Substitutions in a nanobody designed against Cas2

The target is the CRISPR-associated endoribonuclease Cas2.

Target sequence: MFIILVYDVGEKRVAKVLKICRKYLTWVQNSVLEGEISAANFKKLKLELKRVIDEDEDSVIFYILRTTKYSERQSMGIKKGGDELFI

Starting nanobody, numbered sequentially along the chain: EVQLVESGGRLVRTGGSLRLSCAASGFTREIIYEGWFRQAPGKEREVVAAIFWDRNFIWHADFVKGRFTISRDNAKNTVYLQMNSLKPEDTAVYYCAAAEDSDSIEVLESDFYWGQGTQVTVSS

Backbone model:
Amino acid sequence: MFIILVYDVGEKRVAKVLKICRKYLTWVQNSVLEGEISAANFKKLKLELKRVIDEDEDSVIFYILRTTKYSERQSMGIKKGGDELFI
Amino acid sequence: EVQLVESGGRLVRTGGSLRLSCAASGFTREIIYEGWFRQAPGKEREVVAAIFWDRNFIWHADFVKGRFTISRDNAKNTVYLQMNSLKPEDTAVYYCAAAEDSDSIEVLESDFYWGQGTQVTVSS
């Protein structure tokens, strides 16, 4: 999937957030990154960011602009039953 | 009812210029995203340019940088795509899309409002 990540985070956390994001995505400009990412790596990215951001002060938005329609294991919102993990 | 109406697609020569318009109406919430996508025959749809209103940020794909410019006329509620130095590989159906503000931190392309598309053909 191709994503654009846009963030607005506090000064104390911005260096960590950027370092995390650059492991998966390409820096475009201040507070914006983009790139192709797998569903597995996208999940890892979200988990890493959650450990660093302050949910009351910080904002992170993911624009998911292209998805692989034939890979249900990697598609968002298509999981049935809710008990199998995307591998 | 939300509507997006594209116009301006036509046949142009290589090196030519073209301006696409997308008139928006019927939104009941704040628009946070407006963008242009294109789809060439046999290829996947791809994002061309976008305005991210929540960050006041304009984005262009690398394959169009320096040639295409997205802009907006707020008075007319219309988004434009100015296309210069057109190449045959720019031939595609061009779609405008928009997203309203929501509670989700994930803004999915599949949940956008979409126009019907306008054909751009660049002859060699």

All structures and outcomes here are computed predictions, and none comes from an experiment.

What does p.Arg55Gln + p.Val107Gln + p.Glu109Ile do to the starting nanobody?

Prediction: The modelled interface deteriorates, so the starting design stays. Originally, binder Arg55 in CDR2 lies against target Val6 and Asp8 and hydrogen-bonds to Ser59. In CDR3, Val107 and Glu109 pair their backbones with the target strand carrying Phe62 and Ile64. The variant cannot be placed reliably, and no single substitution can be blamed.

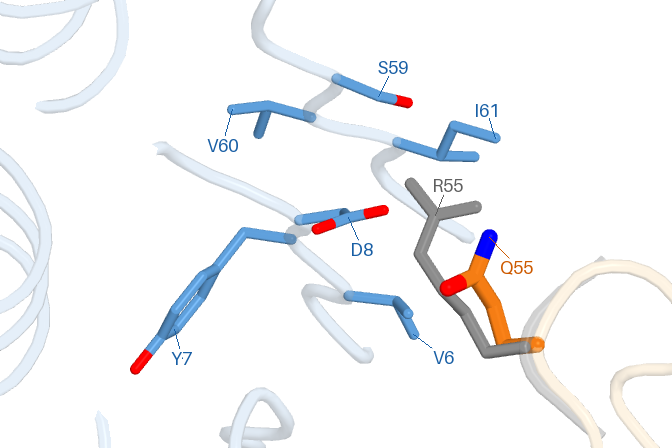
Binder p.Arg55Gln overlaid on the earlier pose near target Val6, Asp8 and Ser59, with the old side chain gray, the new one orange and target residues blue. Dashes in these pictures mark polar contacts in a single prediction; the discussion ignores those that don't recur across predictions.

How does the nanobody respond to p.Ile105Asn + p.Val107Ile in CDR3?

Prediction: The modelled interaction gets stronger, and both substitutions are carried forward. Binder Asn105 trades isoleucine's packing against target Phe62 for a hydrogen bond to the Val60 backbone, while keeping its main-chain bond to Phe62. Binder Ile107, like valine, pairs with the strand and rests against target Tyr63. Either the new amide or the larger branched side chain may help, despite binder Arg55 losing its bond to target Ser59.

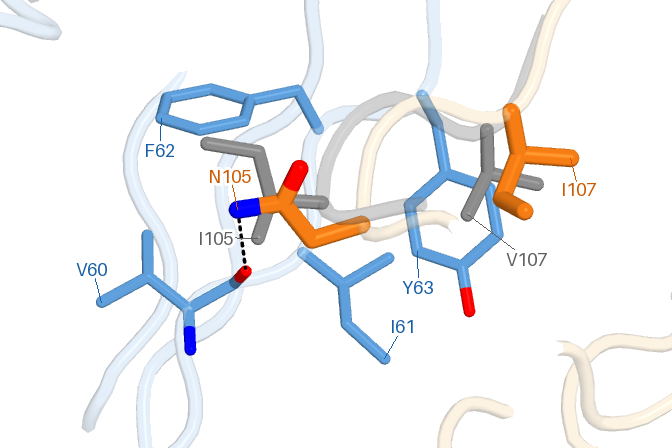
Binder p.Ile105Asn + p.Val107Ile, superimposed beside target Val60, Ile61, Phe62 and Tyr63.

What follows from p.Phe52Thr + p.Asn56Gln in CDR2?

Prediction: Compared with the best design so far, the modelled interface deteriorates sharply, and the pair is dropped. Binder Phe52 covers target Ile4, Val6 and Tyr63, whereas binder Asn56 has no lasting contact. No dependable pose emerges. A small polar threonine probably covers this hydrophobic patch poorly, although its effect is not isolated.

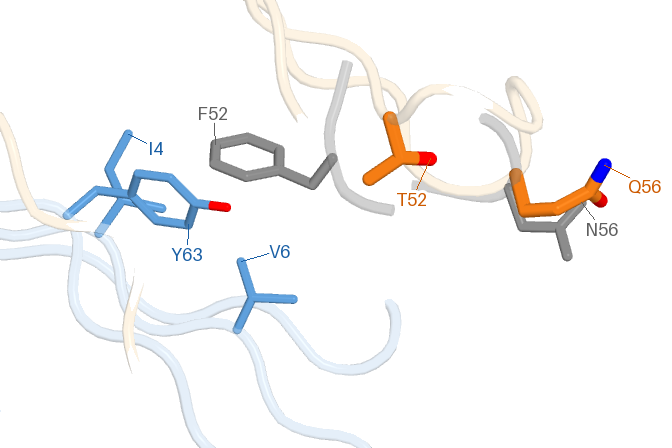
Binder p.Phe52Thr + p.Asn56Gln overlaid on the earlier pose near target Ile4, Val6 and Tyr63.

What about p.Phe52Tyr alone?

Prediction: The modelled interaction gets much weaker, so binder Phe52 stays. Tyrosine adds only a hydroxyl, yet the nanobody no longer has a trustworthy placement. The patch formed by target Ile4, Val6 and Tyr63 may lack room for that group, or bury it without a suitable hydrogen-bond partner.

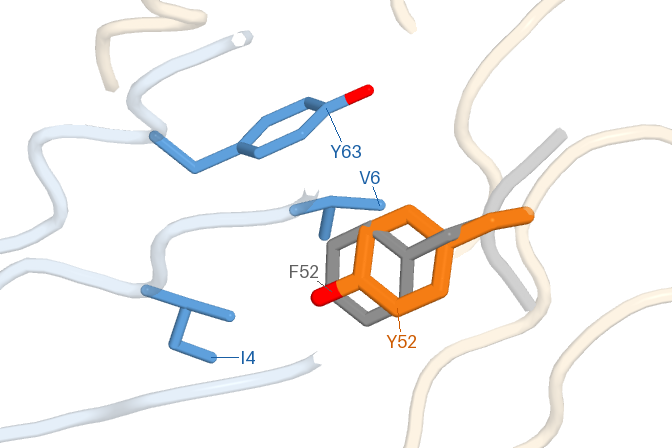
Binder p.Phe52Tyr overlaid on the earlier pose near target Ile4, Val6 and Tyr63.

How does a design with p.Ile32Ser + p.Asp54Leu + p.Phe57Ser fare?

Prediction: The modelled interface improves, making this the best design so far. The pose shifts, and binder Leu54 reaches target Val6, Tyr7, Asp8, Ser59 and Ile61, where aspartate had no stable contact. Binder Ser32 hydrogen-bonds through its backbone to target Tyr63, which isoleucine only grazed. Binder Ser57 gives up phenylalanine's contact with target Asn30 and just brushes Val6 and Val32. Leucine plausibly suits its partly hydrophobic site better than a carboxylate, but the three substitutions share the credit.

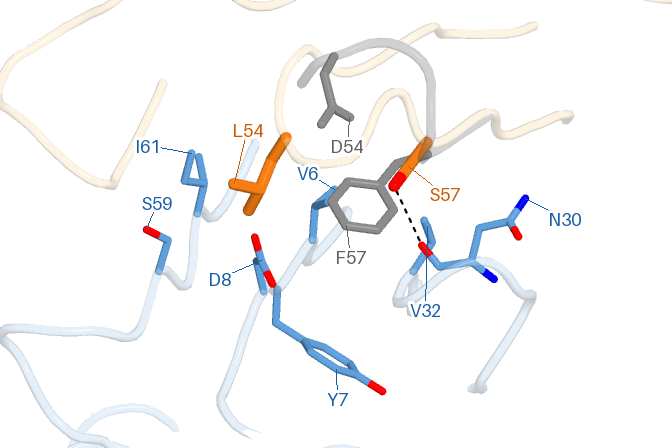
Binder p.Asp54Leu + p.Phe57Ser, superimposed near target Val6, Asp8, Asn30, Val32 and Ile61.

What is the effect of p.Ile107Leu?

Prediction: The modelled interaction gets weaker, and binder Ile107 is retained. Leucine keeps the backbone bonds to target Phe62 and Ile64 and the packing against Tyr63, but nearby binder Glu109 loses its backbone bond to target Ile64. Beta-branched residues such as isoleucine and valine favor an extended chain, which may help CDR3 stay aligned with the target strand.

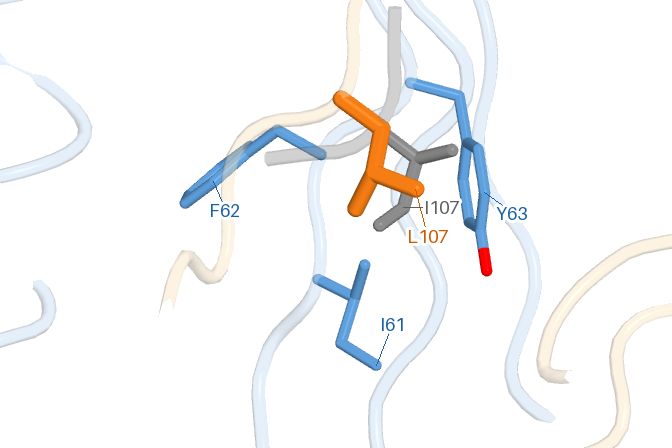
Binder p.Ile107Leu beside target Ile61, Phe62 and Tyr63.

Further along CDR3, what does p.Ser110Tyr do?

Prediction: The modelled interface deteriorates greatly, so serine stays. Binder Ser110 has no persistent target contact, and the variant's position is uncertain, so contacts do not explain the loss. A bulky ring might disturb the loop's shape.

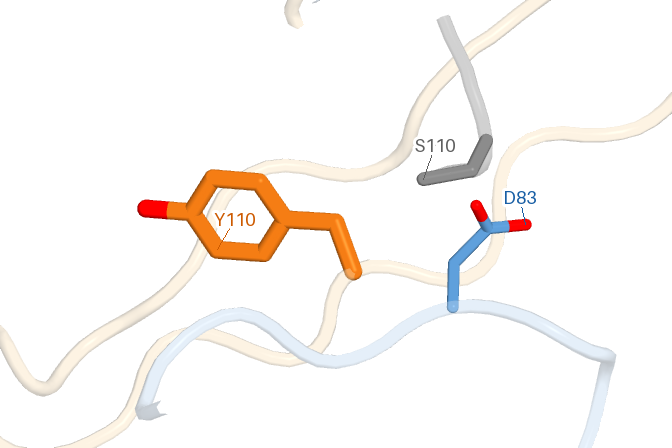
Binder p.Ser110Tyr overlaid on the earlier pose near target Asp83.

What happens with p.Ser57Val?

Prediction: The modelled interaction is about as strong as before, and binder Ser57 is kept. Serine skims target Val6 and Val32, while valine, in a shifted pose, skims Gln29, Ser31 and Val32. Binder Glu106 gains packing against target Lys46 as binder Trp59 loses it against target Val28, changes that may cancel.

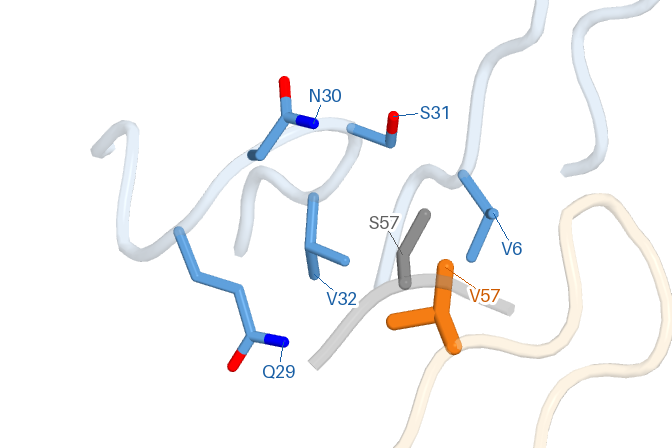
Binder p.Ser57Val near target Val6, Gln29, Ser31 and Val32.

What comes of combining p.Glu106Met + p.Ile107Val + p.Ser110Tyr?

Prediction: The modelled interaction gets far weaker, and none of the three is kept. The pose moves, with binder Met106 adding contacts to target Ile64, Ile78 and Leu85 but lacking glutamate's salt bridge to Lys46. Binder Val107 preserves the strand pairing, Tyr110 meets target Arg73 and Lys80, and binder Asn105 loses its bond to target Val60. The new packing apparently cannot replace the lost polar contacts, though Tyr110, harmful alone, could account for much of the decline.

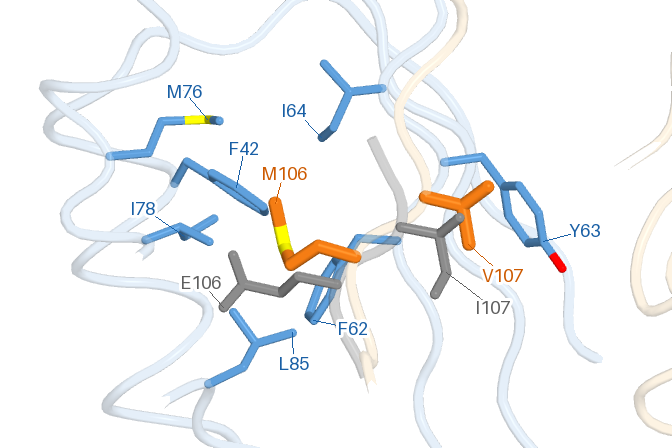
Binder p.Glu106Met + p.Ile107Val near target Phe42, Phe62, Tyr63, Ile64, Ile78 and Leu85.

How does p.Asn105Gly compare with the best design so far?

Prediction: With glycine the modelled interface deteriorates, so binder Asn105 remains. The main-chain bond to target Phe62 survives, but the bond to the Val60 backbone disappears with the side chain. That loss, perhaps together with glycine's flexibility, seems to outweigh a new hydrogen bond from binder Ser32 to target Tyr63.

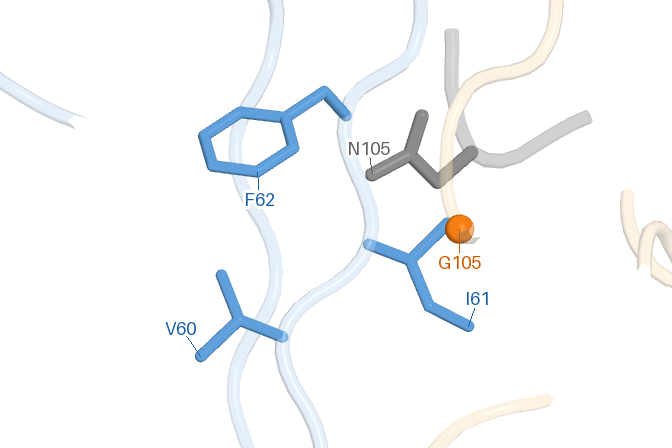
Binder p.Asn105Gly beside target Val60, Ile61 and Phe62.

Back in CDR2, what does p.Leu54Tyr bring?

Prediction: The modelled interface deteriorates severely, and leucine is retained. Binder Leu54 nestles among target Val6, Tyr7, Asp8, Ser59 and Ile61, whereas tyrosine makes only glancing contact with Ile61. The ring may be too large for the site, since the nanobody shifts, although binder Phe52 picks up target Val32.

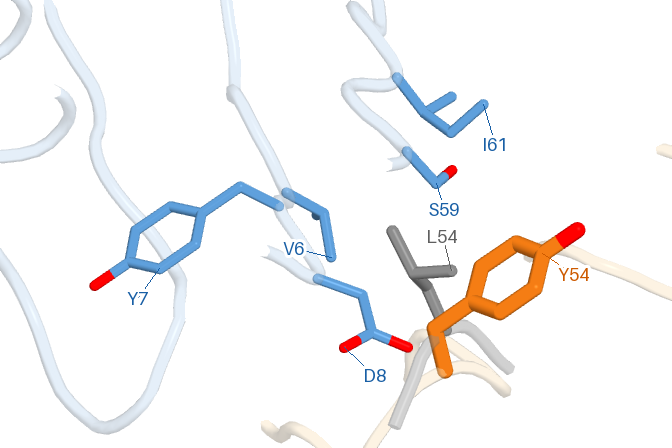
Binder p.Leu54Tyr near target Val6, Tyr7, Asp8, Ser59 and Ile61.

How does p.Tyr33Leu + p.Asp111Val turn out?

Prediction: The modelled interaction gets much weaker, and the pair is set aside. Binder Tyr33 in CDR1 rests against target Tyr63, while binder Asp111 in CDR3 has no consistent partner on the target. The variant has no reliable pose. Leucine may fit poorly against Tyr63, or valine may disturb CDR3, and this design cannot separate the two.

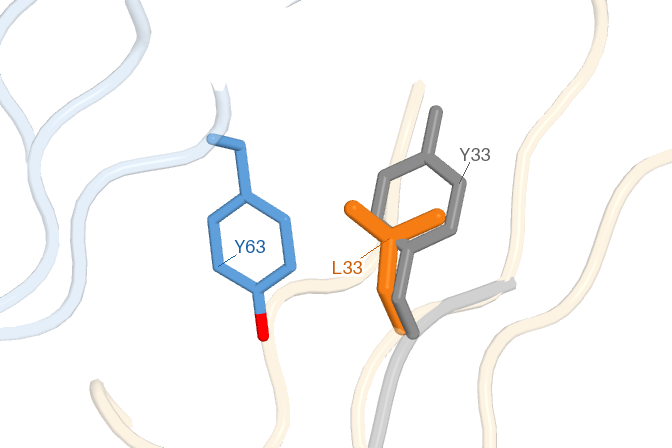
Binder p.Tyr33Leu overlaid on the earlier pose near target Tyr63.

What is the result of p.Tyr33Trp + p.Leu54Tyr?

Prediction: The modelled interaction gets weaker, and neither substitution is adopted. Binder Trp33 lies against target Tyr63, as tyrosine did. Binder Tyr54 touches and hydrogen-bonds to target Asp8 but lacks leucine's broader packing, and binder Arg55 loses contact with that aspartate. The decline is smaller than with p.Leu54Tyr alone, suggesting that tryptophan partly compensates in this setting.

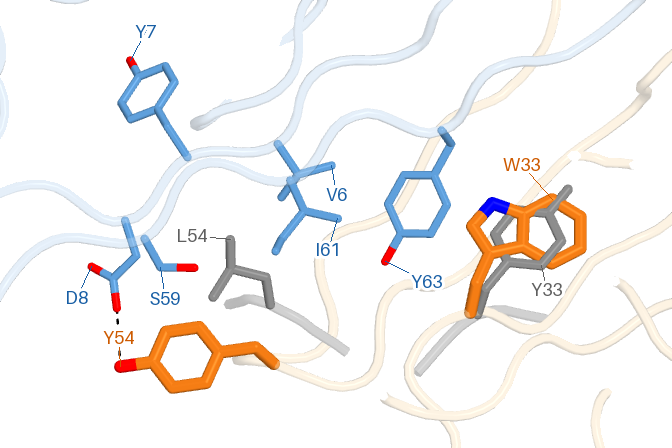
Binder p.Tyr33Trp + p.Leu54Tyr near target Val6, Asp8, Ile61 and Tyr63.

What does p.Tyr33Met do?

Prediction: The modelled interface improves, and binder Met33 is carried forward. Like tyrosine, it sits against target Tyr63. Elsewhere, binder Ser32 gains a hydrogen bond to that same residue, and binder Asn105 and Glu106 gain packing against target Phe62 and Lys46, respectively. The slimmer, flexible methionine may let the loops settle closer to the target.

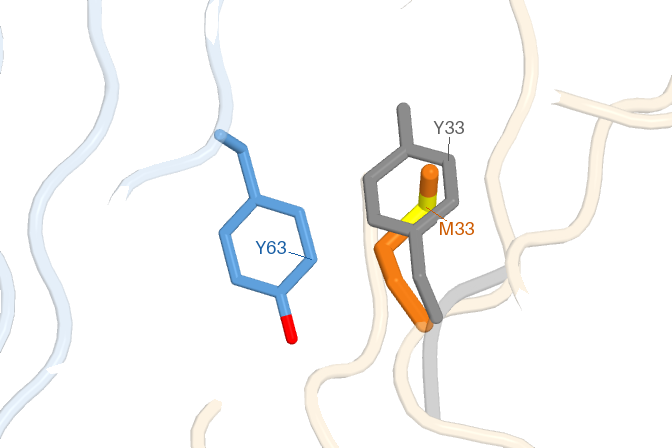
Binder p.Tyr33Met beside target Tyr63.

Also in CDR1, what is the effect of p.Glu30Pro?

Prediction: The modelled interface is essentially unchanged, so binder Glu30 stays. Neither residue makes lasting contact with the target, and the loop appears to tolerate both the lost charge and proline's rigidity.

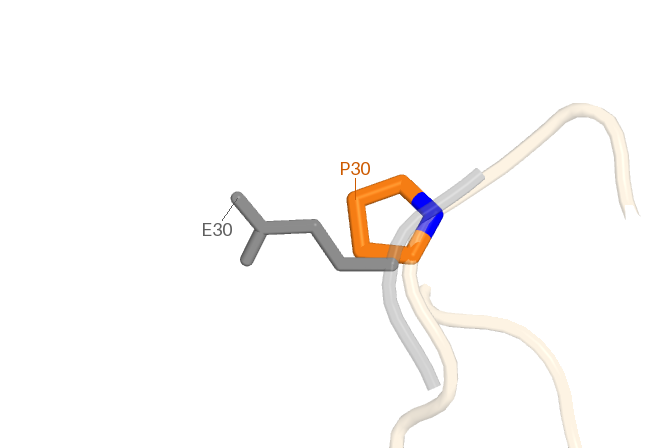
Binder p.Glu30Pro, with no target residue close enough to be drawn.

How does the design respond to p.Ile58Thr in CDR2?

Prediction: The modelled interaction holds about level, and binder Ile58 is kept. Both residues bond through their backbone to target Gln29, and threonine's hydroxyl adds a side-chain hydrogen bond to it. Such a bond may gain little if it merely replaces bonds to water.

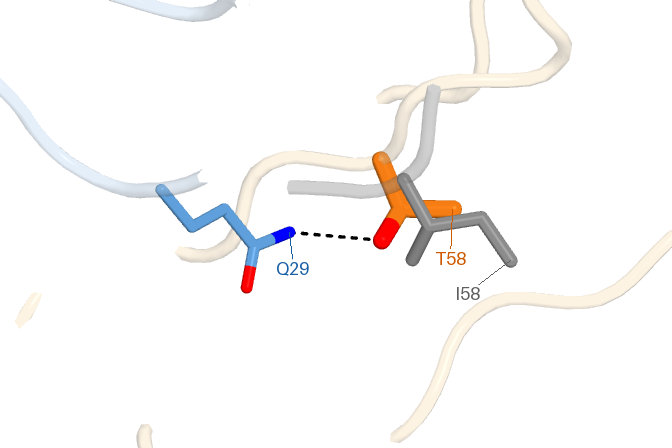
Binder p.Ile58Thr beside target Gln29.

What follows from p.Asn105Asp?

Prediction: There is no clear change in the modelled interface, so binder Asn105 remains. Aspartate keeps the packing and main-chain bond with target Phe62 but exchanges the bond to the Val60 backbone for a salt bridge to Lys46. Binder Glu106 loses its packing against that lysine. One polar contact seems to stand in for another, which glycine cannot offer.

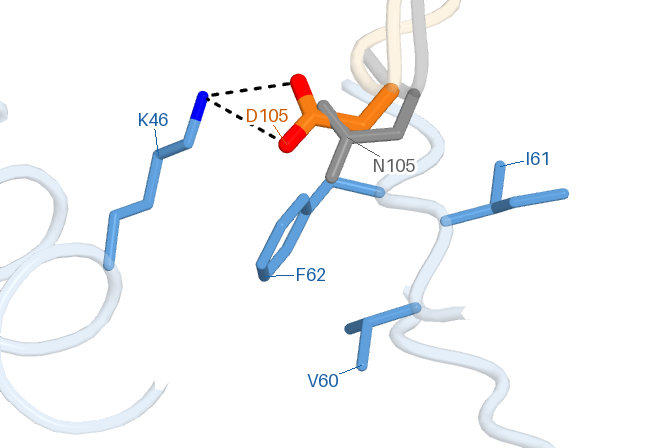
Binder p.Asn105Asp near target Lys46, Val60, Ile61 and Phe62.

What happens with p.Glu34Met in the binder's CDR1?

Prediction: The modelled interaction gets stronger, and the substitution is kept. Neither glutamate nor methionine has a persistent target contact here, so contacts do not explain the gain. Methionine might act indirectly, by supporting the nanobody's own packing beside binder Met33.

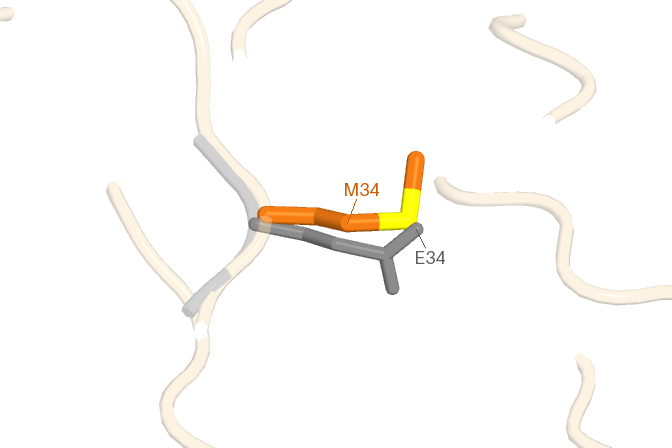
Binder p.Glu34Met, with the old binder overlaid on the new pose and no target residue close enough to be drawn.

The best design overall carries p.Ile32Ser + p.Tyr33Met + p.Glu34Met + p.Asp54Leu + p.Phe57Ser + p.Ile105Asn + p.Val107Ile. Its modelled interaction is far stronger than that of the starting nanobody, and its interface is predicted with confidence.

Final nanobody: EVQLVESGGRLVRTGGSLRLSCAASGFTREISMMGWFRQAPGKEREVVAAIFWLRNSIWHADFVKGRFTISRDNAKNTVYLQMNSLKPEDTAVYYCAAAEDSDSNEILESDFYWGQGTQVTVSS

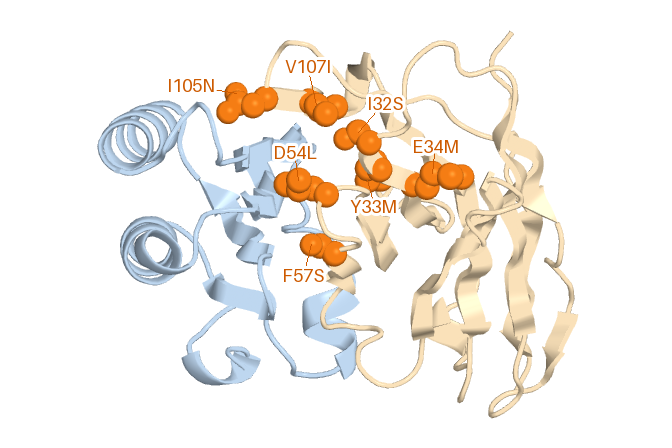
The whole final complex, with the target pale blue, the binder pale orange and side chains that differ from the start as orange spheres.

Against Cas2, the predictions favor an extended CDR3 whose backbone at positions 105, 107 and 109 pairs with target Phe62 and Ile64. Binder position 107 suits a beta-branched hydrophobic residue such as isoleucine, and 105 a short polar side chain, asparagine or aspartate. Binder Glu106 supplies a salt bridge to target Lys46, while binder Leu108 and Phe112 cover target Ile64 and Leu65.

Across the target's sheet, the predictions favor nonpolar side chains of fitting size: binder Phe52 over target Ile4, Val6 and Tyr63, binder Leu54 beside target Val6 and Ile61, and binder Met33 against target Tyr63, to which binder Ser32 hydrogen-bonds. Binder Trp59, never varied, also lies across this sheet. Methionine is preferred to glutamate at binder position 34, while positions 30, 57 and 58 tolerate the single substitutions tried. The changes to avoid are tyrosine at binder position 52, 54 or 110, leucine at 107 and glycine at 105.